Biochemist: The target is protein lgg-1: MKWAYKEENNFEKRRAEGDKIRRKYPDRIPVIVEKAPKSKLHDLDKKKYLVPSDLTVGQFYFLIRKRIQLRPEDALFFFVNNVIPQTMTTMGQLYQDHHEEDLFLYIAYSDESVYGGEVEKKE

The starting minibinder is: SDDDDYEDYITDKELMKDEGLADFGIKYFKAAIKLLREDPTITESEIEIIVSEFMNVYQYFMKYGDKEAREEFRELRKEFREAVREARRRVRQ

Here is the predicted structure of the unmutated complex.
Amino acid sequence: MKWAYKEENNFEKRRAEGDKIRRKYPDRIPVIVEKAPKSKLHDLDKKKYLVPSDLTVGQFYFLIRKRIQLRPEDALFFFVNNVIPQTMTTMGQLYQDHHEEDLFLYIAYSDESVYGGEVEKKE
Amino acid sequence: SDDDDYEDYITDKELMKDEGLADFGIKYFKAAIKLLREDPTITESEIEIIVSEFMNVYQYFMKYGDKEAREEFRELRKEFREAVREARRRVRQ
Repeated sequence: MKWAYKEENNFEKRRAEGDKIRRKYPDRIPVIVEKAPKSKLHDLDKKKYLVPSDLTVGQFYFLIRKRIQLRPEDALFFFVNNVIPQTMTTMGQLYQDHHEEDLFLYIAYSDESVYGGEVEKKE
Repeated sequence: SDDDDYEDYITDKELMKDEGLADFGIKYFKAAIKLLREDPTITESEIEIIVSEFMNVYQYFMKYGDKEAREEFRELRKEFREAVREARRRVRQ
């Protein structure tokens, strides 16, 4: 995935920001949330989130569903390193396991459950 | 530079401040109850996804919701549990 945050900010800038935020708010998780490229969901108006470490992935799903006004029949999937996280995992645990070297956690969202499988060629 | 501050971030407080978060949740799960009761093609794995979603949202409002939201979600949980039982019975036939 090409992250707009990474295209707009070089690594040194992202790492400096990550260091600053983690020092200033050690009980919070800095998250970059961007739409997967081929998803037909609405784009979020903001990509940077700062959430409690004890918030679950499932709870974060709900907050994002509200922000983009999804119904329960509308699919929403998160991808962290191309893998769907378990909904009972906390954001703190997800961060510990998957933060990038710039100290941000990156989450892609999609209406489809197969992140890489959508790259099939169409005829 | 020093003009990059935490105001660039959306916090959980700002997400919760969105008007009608509890009302959205009630409507969302009333629609989920309708799916559980009325969708003849619902699968066991779809039921378990809906159950997991409800559990997370219920816990969220018990922890962060006001008194009215907590009462509404407690009543909703009763109906949700019945709908789940009914749906599970149907798919096990």

Structural biologist: All structures and outcomes here are computed predictions, plausible but untested by experiment.

Biochemist: The first trial is Glu19Asn + Tyr28Phe. The binder's loop residue Glu19 makes a backbone hydrogen bond with target Lys66, and Tyr28, in helix 2, rests against target Arg65 and Pro72. What happens?

Structural biologist: The pair is predicted to be neutral, so the starting design remains our baseline. Asn19 has no steady contact, and binder Asp8 loses its salt bridge to target Lys48. Phe28 keeps the tyrosine's partners and adds target Arg71, suggesting the hydroxyl is dispensable.

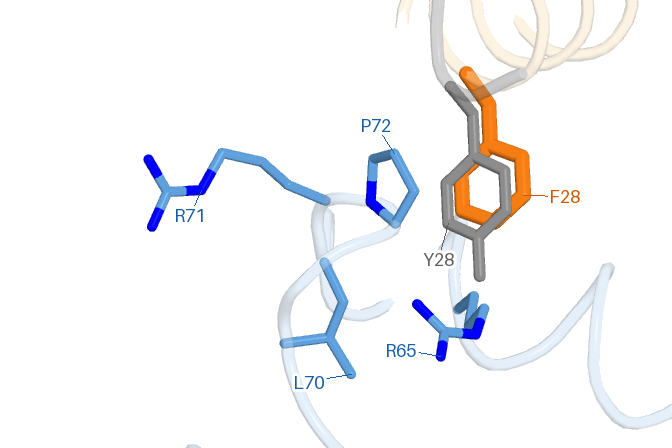
Tyr28Phe, with the old side chain gray, the new one orange, and target Arg65, Arg71 and Pro72 blue. Here and below, any dashes link polar atoms that lie close in one sampled model; a bond that most other predictions lack is treated as absent in the text.

Biochemist: What about Glu19Leu + Tyr60His + Tyr64Phe? Besides that loop position, it alters helix 3, where Tyr60 touches target Gln59 and Tyr64 has no regular partner.

Structural biologist: This is predicted to be deleterious. No reliable pose emerges, so contacts cannot tell us why.

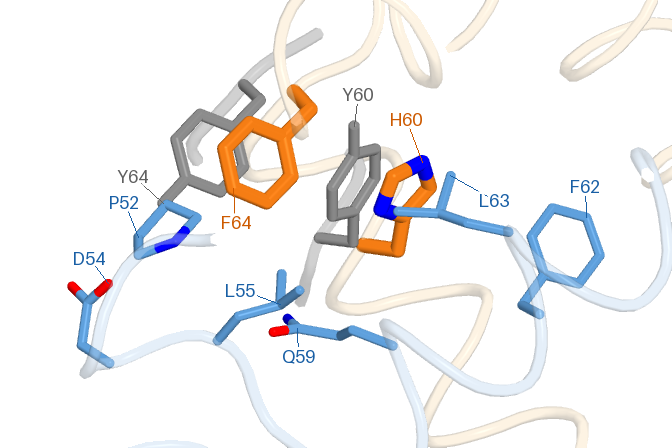
Tyr60His + Tyr64Phe near target Asp54, Leu55 and Gln59.

Biochemist: And Phe24Val + Phe61Asn? Phe24, in helix 2, lies against target Phe62, Arg65 and Lys66, while Phe61, in helix 3, meets that same Phe62.

Structural biologist: The prediction is strongly deleterious, with the binder's placement uncertain. Removing both rings probably strips away hydrophobic packing around target Phe62.

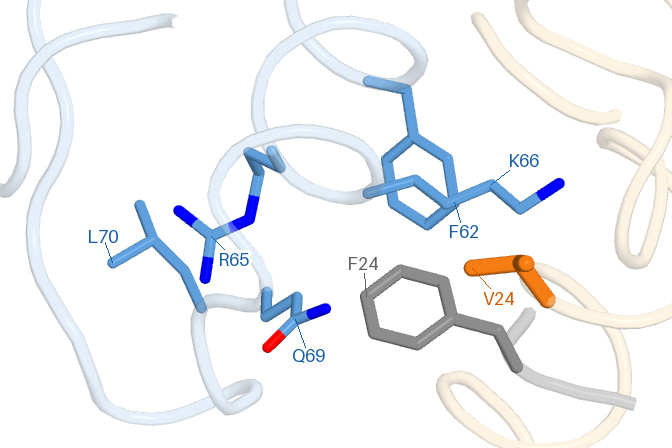
Phe24Val beside target Phe62, Arg65 and Lys66.

Biochemist: Asp4Glu + Phe24Lys lengthens a loop residue without steady target contacts and replaces the same helix 2 ring. How does it fare?

Structural biologist: It is predicted to be deleterious. There is no dependable pose, but lysine would plausibly sit badly beside the target's positive Arg65 and Lys66.

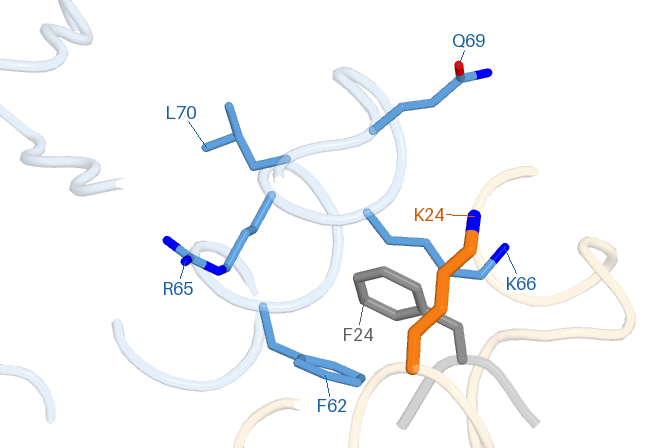
Phe24Lys with target Phe62, Arg65 and Lys66.

Biochemist: Take Leu15Trp + Asp18Tyr + Phe24Asn. Alongside position 24, it changes Leu15 in helix 1, which contacts target Tyr49 and Leu63, and loop residue Asp18, which grazes target Lys66.

Structural biologist: That combination is predicted to be highly deleterious and yields no trustworthy structure. Losing Phe24 may again matter, though the bulky newcomers could contribute.

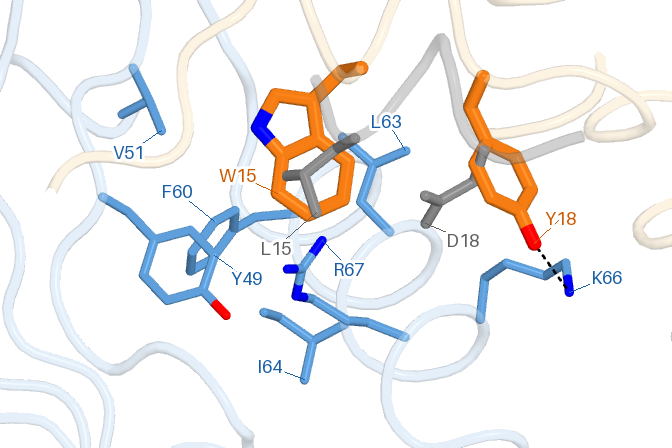
Leu15Trp + Asp18Tyr among target Tyr49, Leu63 and Lys66.

Biochemist: How about Leu15Ile + Leu35Val + Tyr60Phe? Leu15 touches target Tyr49 and Leu63, Tyr60 touches target Gln59, and Leu35, in helix 2, makes no lasting target contact.

Structural biologist: This is predicted to be strongly beneficial and becomes the baseline. Ile15 keeps only target Leu63, and Val35 stays off the interface. Phe60 reaches target Leu55 and Leu63 as well as Gln59. Shedding the hydroxyl probably lets the ring settle against those leucines, although its effect is not isolated.

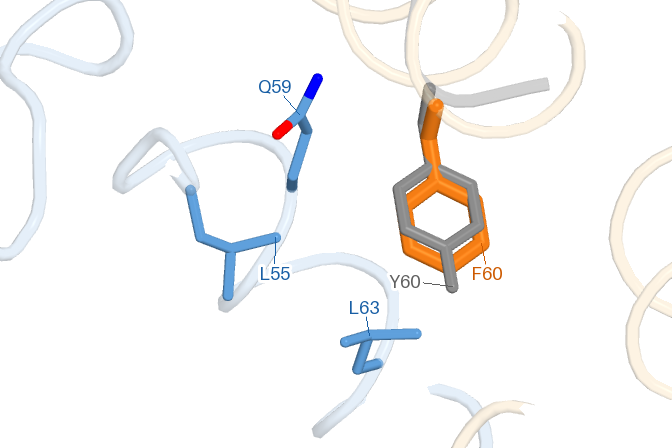
Tyr60Phe with target Leu55, Gln59 and Leu63.

Biochemist: Phe24Leu + Phe61Tyr alters both binder rings that meet target Phe62. What follows?

Structural biologist: A large deleterious effect is predicted, without a credible pose. Leucine may not substitute for a flat ring, or the new hydroxyl may fit poorly.

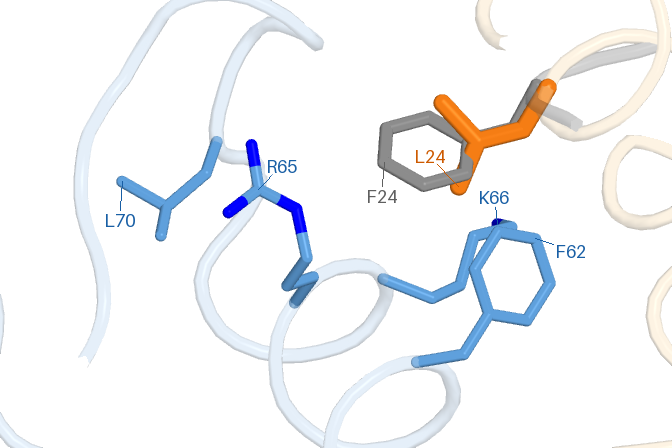
Phe24Leu next to target Phe62, Arg65 and Lys66.

Biochemist: Next is Asp12Val + Gly25Ile + Lys27Leu. Asp12, in helix 1, has a salt bridge to target Arg28, a backbone hydrogen bond to Leu50 and contact with Pro52. In binder helix 2, Gly25 and Lys27 skim target Phe62 and Pro72, respectively.

Structural biologist: It is predicted to be strongly deleterious. Val12 touches target Pro52 and Leu55 but loses the polar links. Leu27 remains peripheral, while Ile25 presses on target Phe62 and neighboring helix 2 contacts rearrange. Lost charge pairing and crowding are both plausible causes.

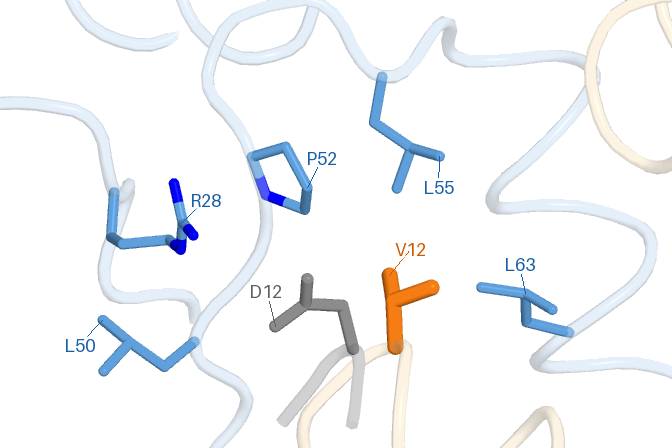
Asp12Val near target Arg28, Leu50 and Pro52.

Biochemist: And Ile10Val + Ser52Glu? Loop residue Ile10 touches target Lys46, Tyr49 and Arg67, pairing its backbone with target Lys48 and Leu50. Ser52, in binder helix 3, brushes target Thr87 and Met88.

Structural biologist: The pair is predicted to be beneficial, and both changes enter the baseline. Val10 preserves the isoleucine's contacts. Glu52 hydrogen-bonds to target Thr87 and lies against Met88, so its longer reach may explain the gain.

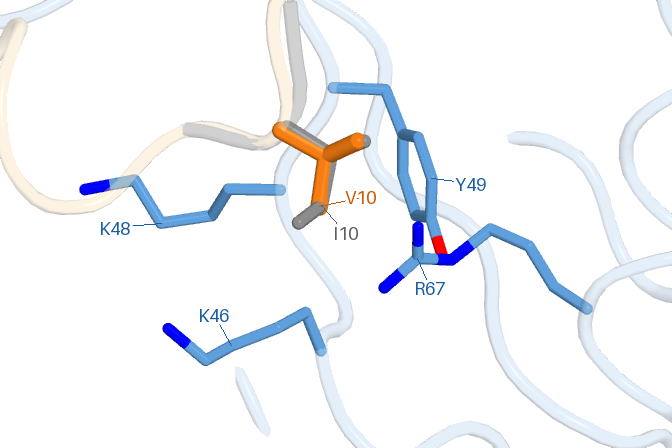
Ile10Val with target Lys46, Lys48, Tyr49 and Arg67.

Biochemist: What of Glu14Gln + Phe60Asn? Glu14, in helix 1, lacks a steady partner here, and Phe60 sits against target Leu55, Gln59 and Leu63.

Structural biologist: The predicted effect is severely deleterious. The pose is unresolved, but small, polar asparagine would probably cover those leucines poorly.

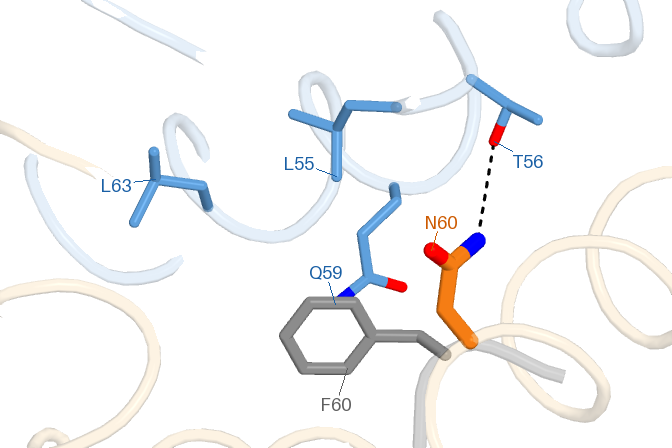
Phe60Asn beside target Leu55, Gln59 and Leu63.

Biochemist: Ser1Tyr + Phe24Trp + Phe60Ser changes the binder's unengaged tip and its rings against target Phe62 and Leu55. What results?

Structural biologist: It is predicted to be strongly deleterious, with no convincing placement. Serine likely gives up hydrophobic packing, and tryptophan may be too large.

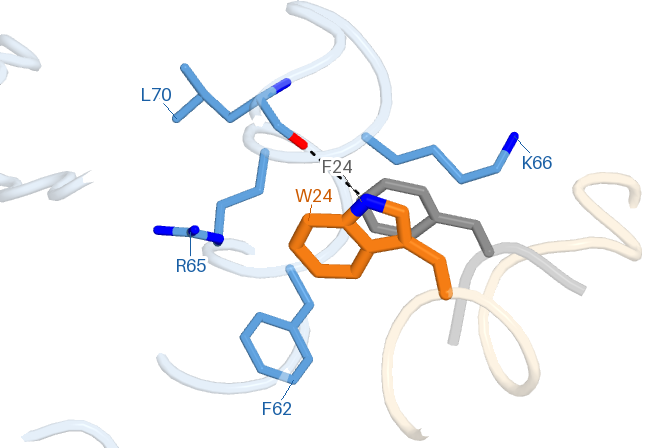
Phe24Trp near target Phe62, Arg65 and Lys66.

Biochemist: Consider Tyr9Pro + Val10Pro + Asp12His. Loop residue Tyr9 hydrogen-bonds to target Glu17 and nestles among Ile21, Lys48, Tyr49, Leu50 and Phe104. Binder Val10 and Asp12 pair with the target strand, and Asp12 also engages target Arg28.

Structural biologist: This is predicted to be highly deleterious. The binder shifts: Pro9 meets target Arg28 and Leu50, Pro10 makes only glancing contact, and His12 has no steady partner. Proline lacks a backbone amide hydrogen, which probably helps undo the strand pairing.

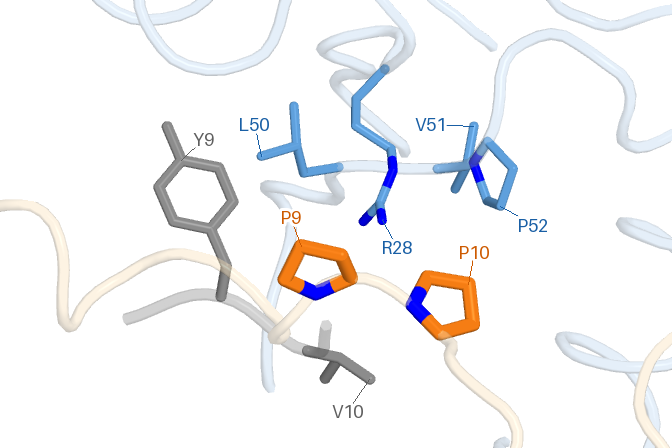
Tyr9Pro + Val10Pro near target Arg28, Leu50 and Pro52, with the old binder overlaid on the new pose.

Biochemist: And Tyr9Leu + Val10Pro, at that same pocket and strand?

Structural biologist: Again the prediction is strongly deleterious. Leu9 retains only target Ile21, while Pro10 touches target Lys48 and Tyr49 without backbone hydrogen bonds. An underfilled pocket and lost pairing probably both count.

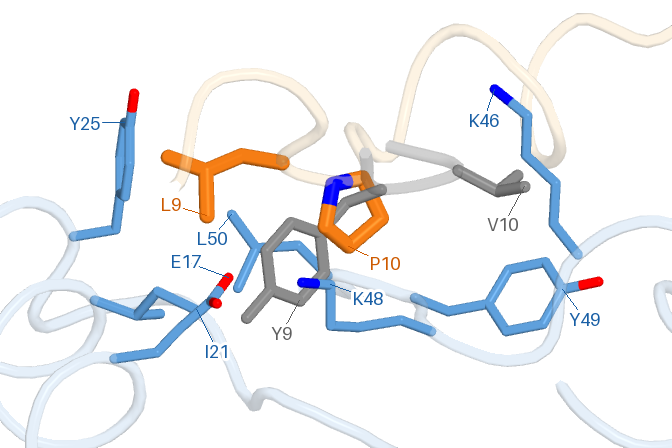
Tyr9Leu + Val10Pro among target Glu17, Ile21, Lys48 and Tyr49.

Biochemist: Asp2Glu + Asp5Leu + Asp18Asn changes acidic loop residues. Asp2 grazes target Lys24, while Asp5 and Asp18 form salt bridges with target Lys20 and Lys66, respectively. How does it compare?

Structural biologist: It is predicted to be deleterious. Glu2 stays marginal, Leu5 leans on target Lys20 and Ile21, and Asn18 disengages. The added packing apparently fails to offset the missing salt bridges.

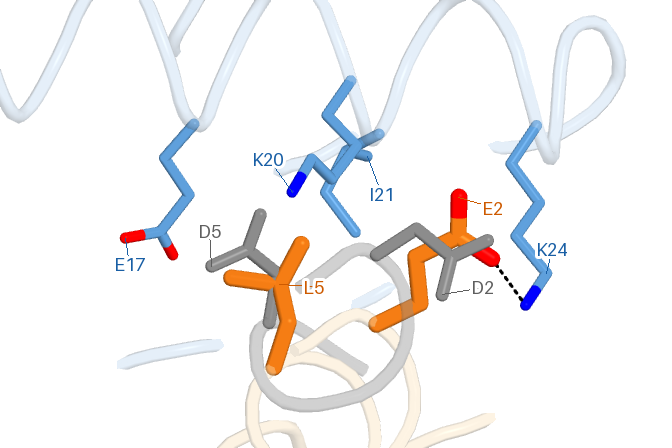
Asp2Glu + Asp5Leu with target Lys20, Ile21 and Lys24.

Biochemist: What about Val10Ile + Gly25Ser? Val10 pairs with the target strand, and Gly25 just reaches target Phe62.

Structural biologist: Together they are predicted to be strongly deleterious. Ile10 keeps the same contacts and Ser25 still only grazes target Phe62, but that ring trades binder Leu21 and Phe61 for Tyr28 and Phe29. Since earlier baselines tolerate Ile10, I suspect position 25 has little room for a side chain.

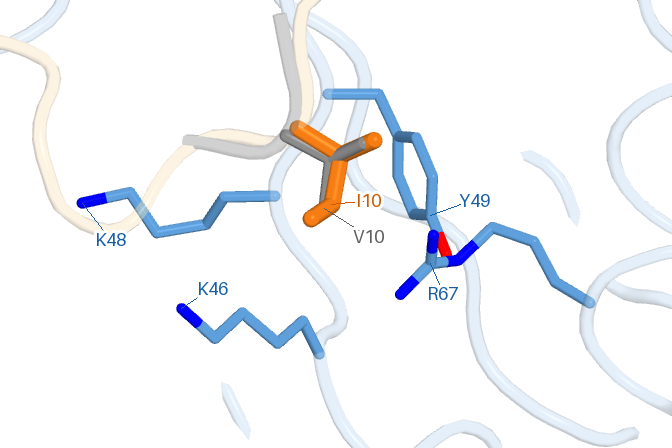
Val10Ile beside target Lys46, Tyr49 and Arg67.

Biochemist: Then Val10Pro + Glu52Asp + Asn56Val? Val10 pairs with the strand, and Glu52 contacts target Thr87 and Met88. Asn56, in binder helix 3, hydrogen-bonds with target Thr56 and Gln59 and rests on Gly58.

Structural biologist: A severely deleterious outcome is predicted, leaving no reliable pose. Each change could disrupt hydrogen bonds, so the cause cannot be singled out.

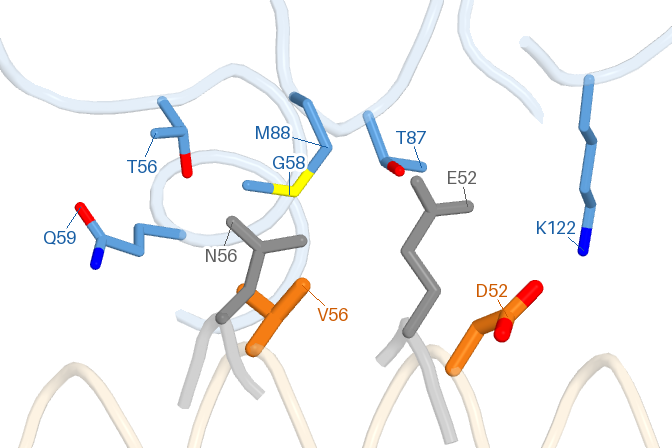
Glu52Asp + Asn56Val near target Thr56, Gln59, Thr87 and Met88.

Biochemist: How does Ile15Leu + Met16Phe fare? Both sit in helix 1, where Ile15 touches target Leu63 and Met16 has no stable target contact.

Structural biologist: The pair is predicted to be beneficial and joins the baseline. Leu15 regains target Tyr49, and Phe16 settles against target Pro52, Leu55 and Leu63. Elsewhere, binder Asp18 and Glu19 gain contacts with target Lys66, and binder Asn56 bonds to target Thr87. Fuller hydrophobic coverage is the likely reason, with either change possibly contributing.

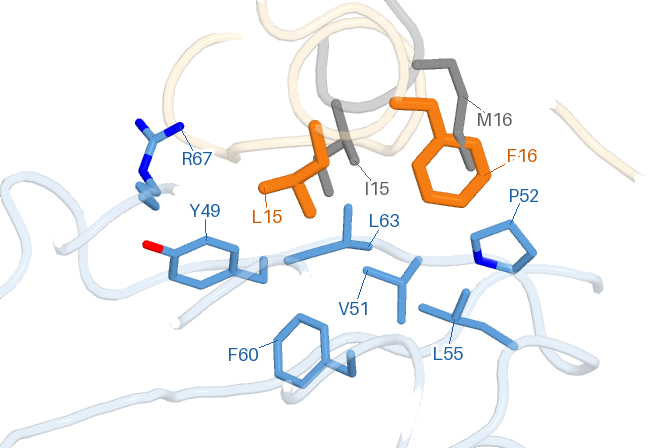
Ile15Leu + Met16Phe among target Tyr49, Pro52, Leu55 and Leu63.

Biochemist: And Glu14Asp + Asn56Phe + Val57Phe? Glu14 now forms a salt bridge with target Arg67, Asn56 bonds to target Thr56, Gln59 and Thr87, and its helix neighbor Val57 touches target Phe62.

Structural biologist: This is predicted to be strongly deleterious. Asp14 loses the bridge, Phe56 swaps hydrogen bonds for packing against target Thr87 and Met88, and Phe57 still meets target Phe62. Binder Glu52 also loses its hydrogen bond. Bulk seems a poor substitute for this polar network.

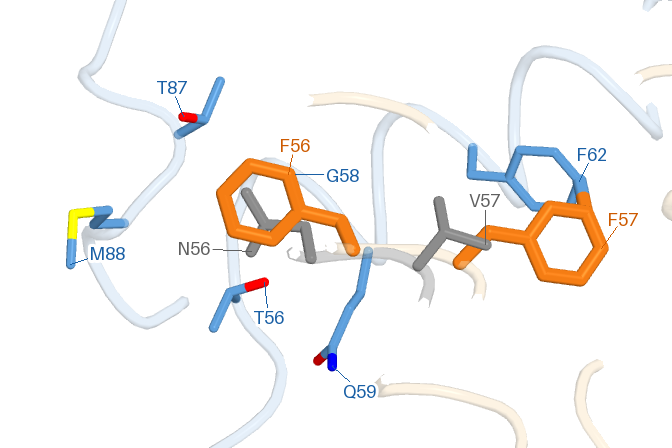
Asn56Phe + Val57Phe with target Thr56, Phe62, Thr87 and Met88.

Biochemist: Which design ranks best overall?

Structural biologist: The one carrying Ile10Val + Met16Phe + Leu35Val + Ser52Glu + Tyr60Phe, predicted to be far better than the start: SDDDDYEDYVTDKELFKDEGLADFGIKYFKAAIKVLREDPTITESEIEIIVEEFMNVYQFFMKYGDKEAREEFRELRKEFREAVREARRRVRQ

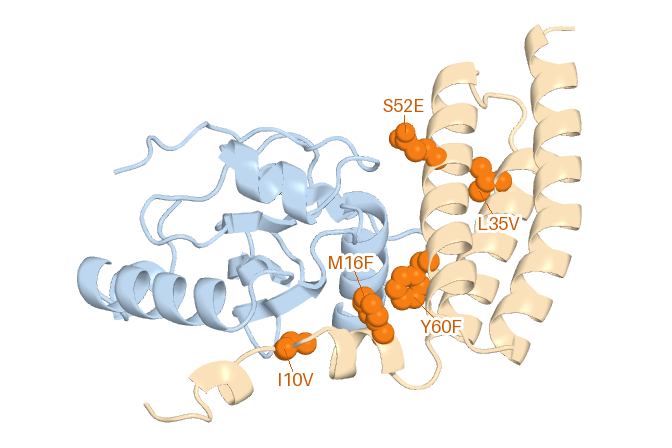
The final complex, with the target pale blue, the binder pale orange and side chains differing from the start as orange spheres.

Biochemist: So what does this target want from a binder?

Structural biologist: The predictions favor a binder loop with aromatic Tyr9 in the pocket by target Ile21 and Phe104, and a branched hydrophobic residue at 10 pairing with the target strand. They favor binder Leu15, Phe16 and Phe60 around target Leu55 and Leu63, and binder Leu21, Phe24, Val57 and Phe61 around target Phe62, with Gly25 apparently leaving room.

Around these patches, they favor acidic binder residues at 5, 8, 12, 14 and 18 facing the target's lysines and arginines, plus hydrogen bonding from binder Glu52 and Asn56. Because changes come in groups, individual preferences remain inferences. The predictions argue against proline in the pairing segment, replacing Phe24, enlarging Gly25, small polar residues at 60, and trading salt bridges or Asn56's hydrogen bonds for hydrophobic side chains.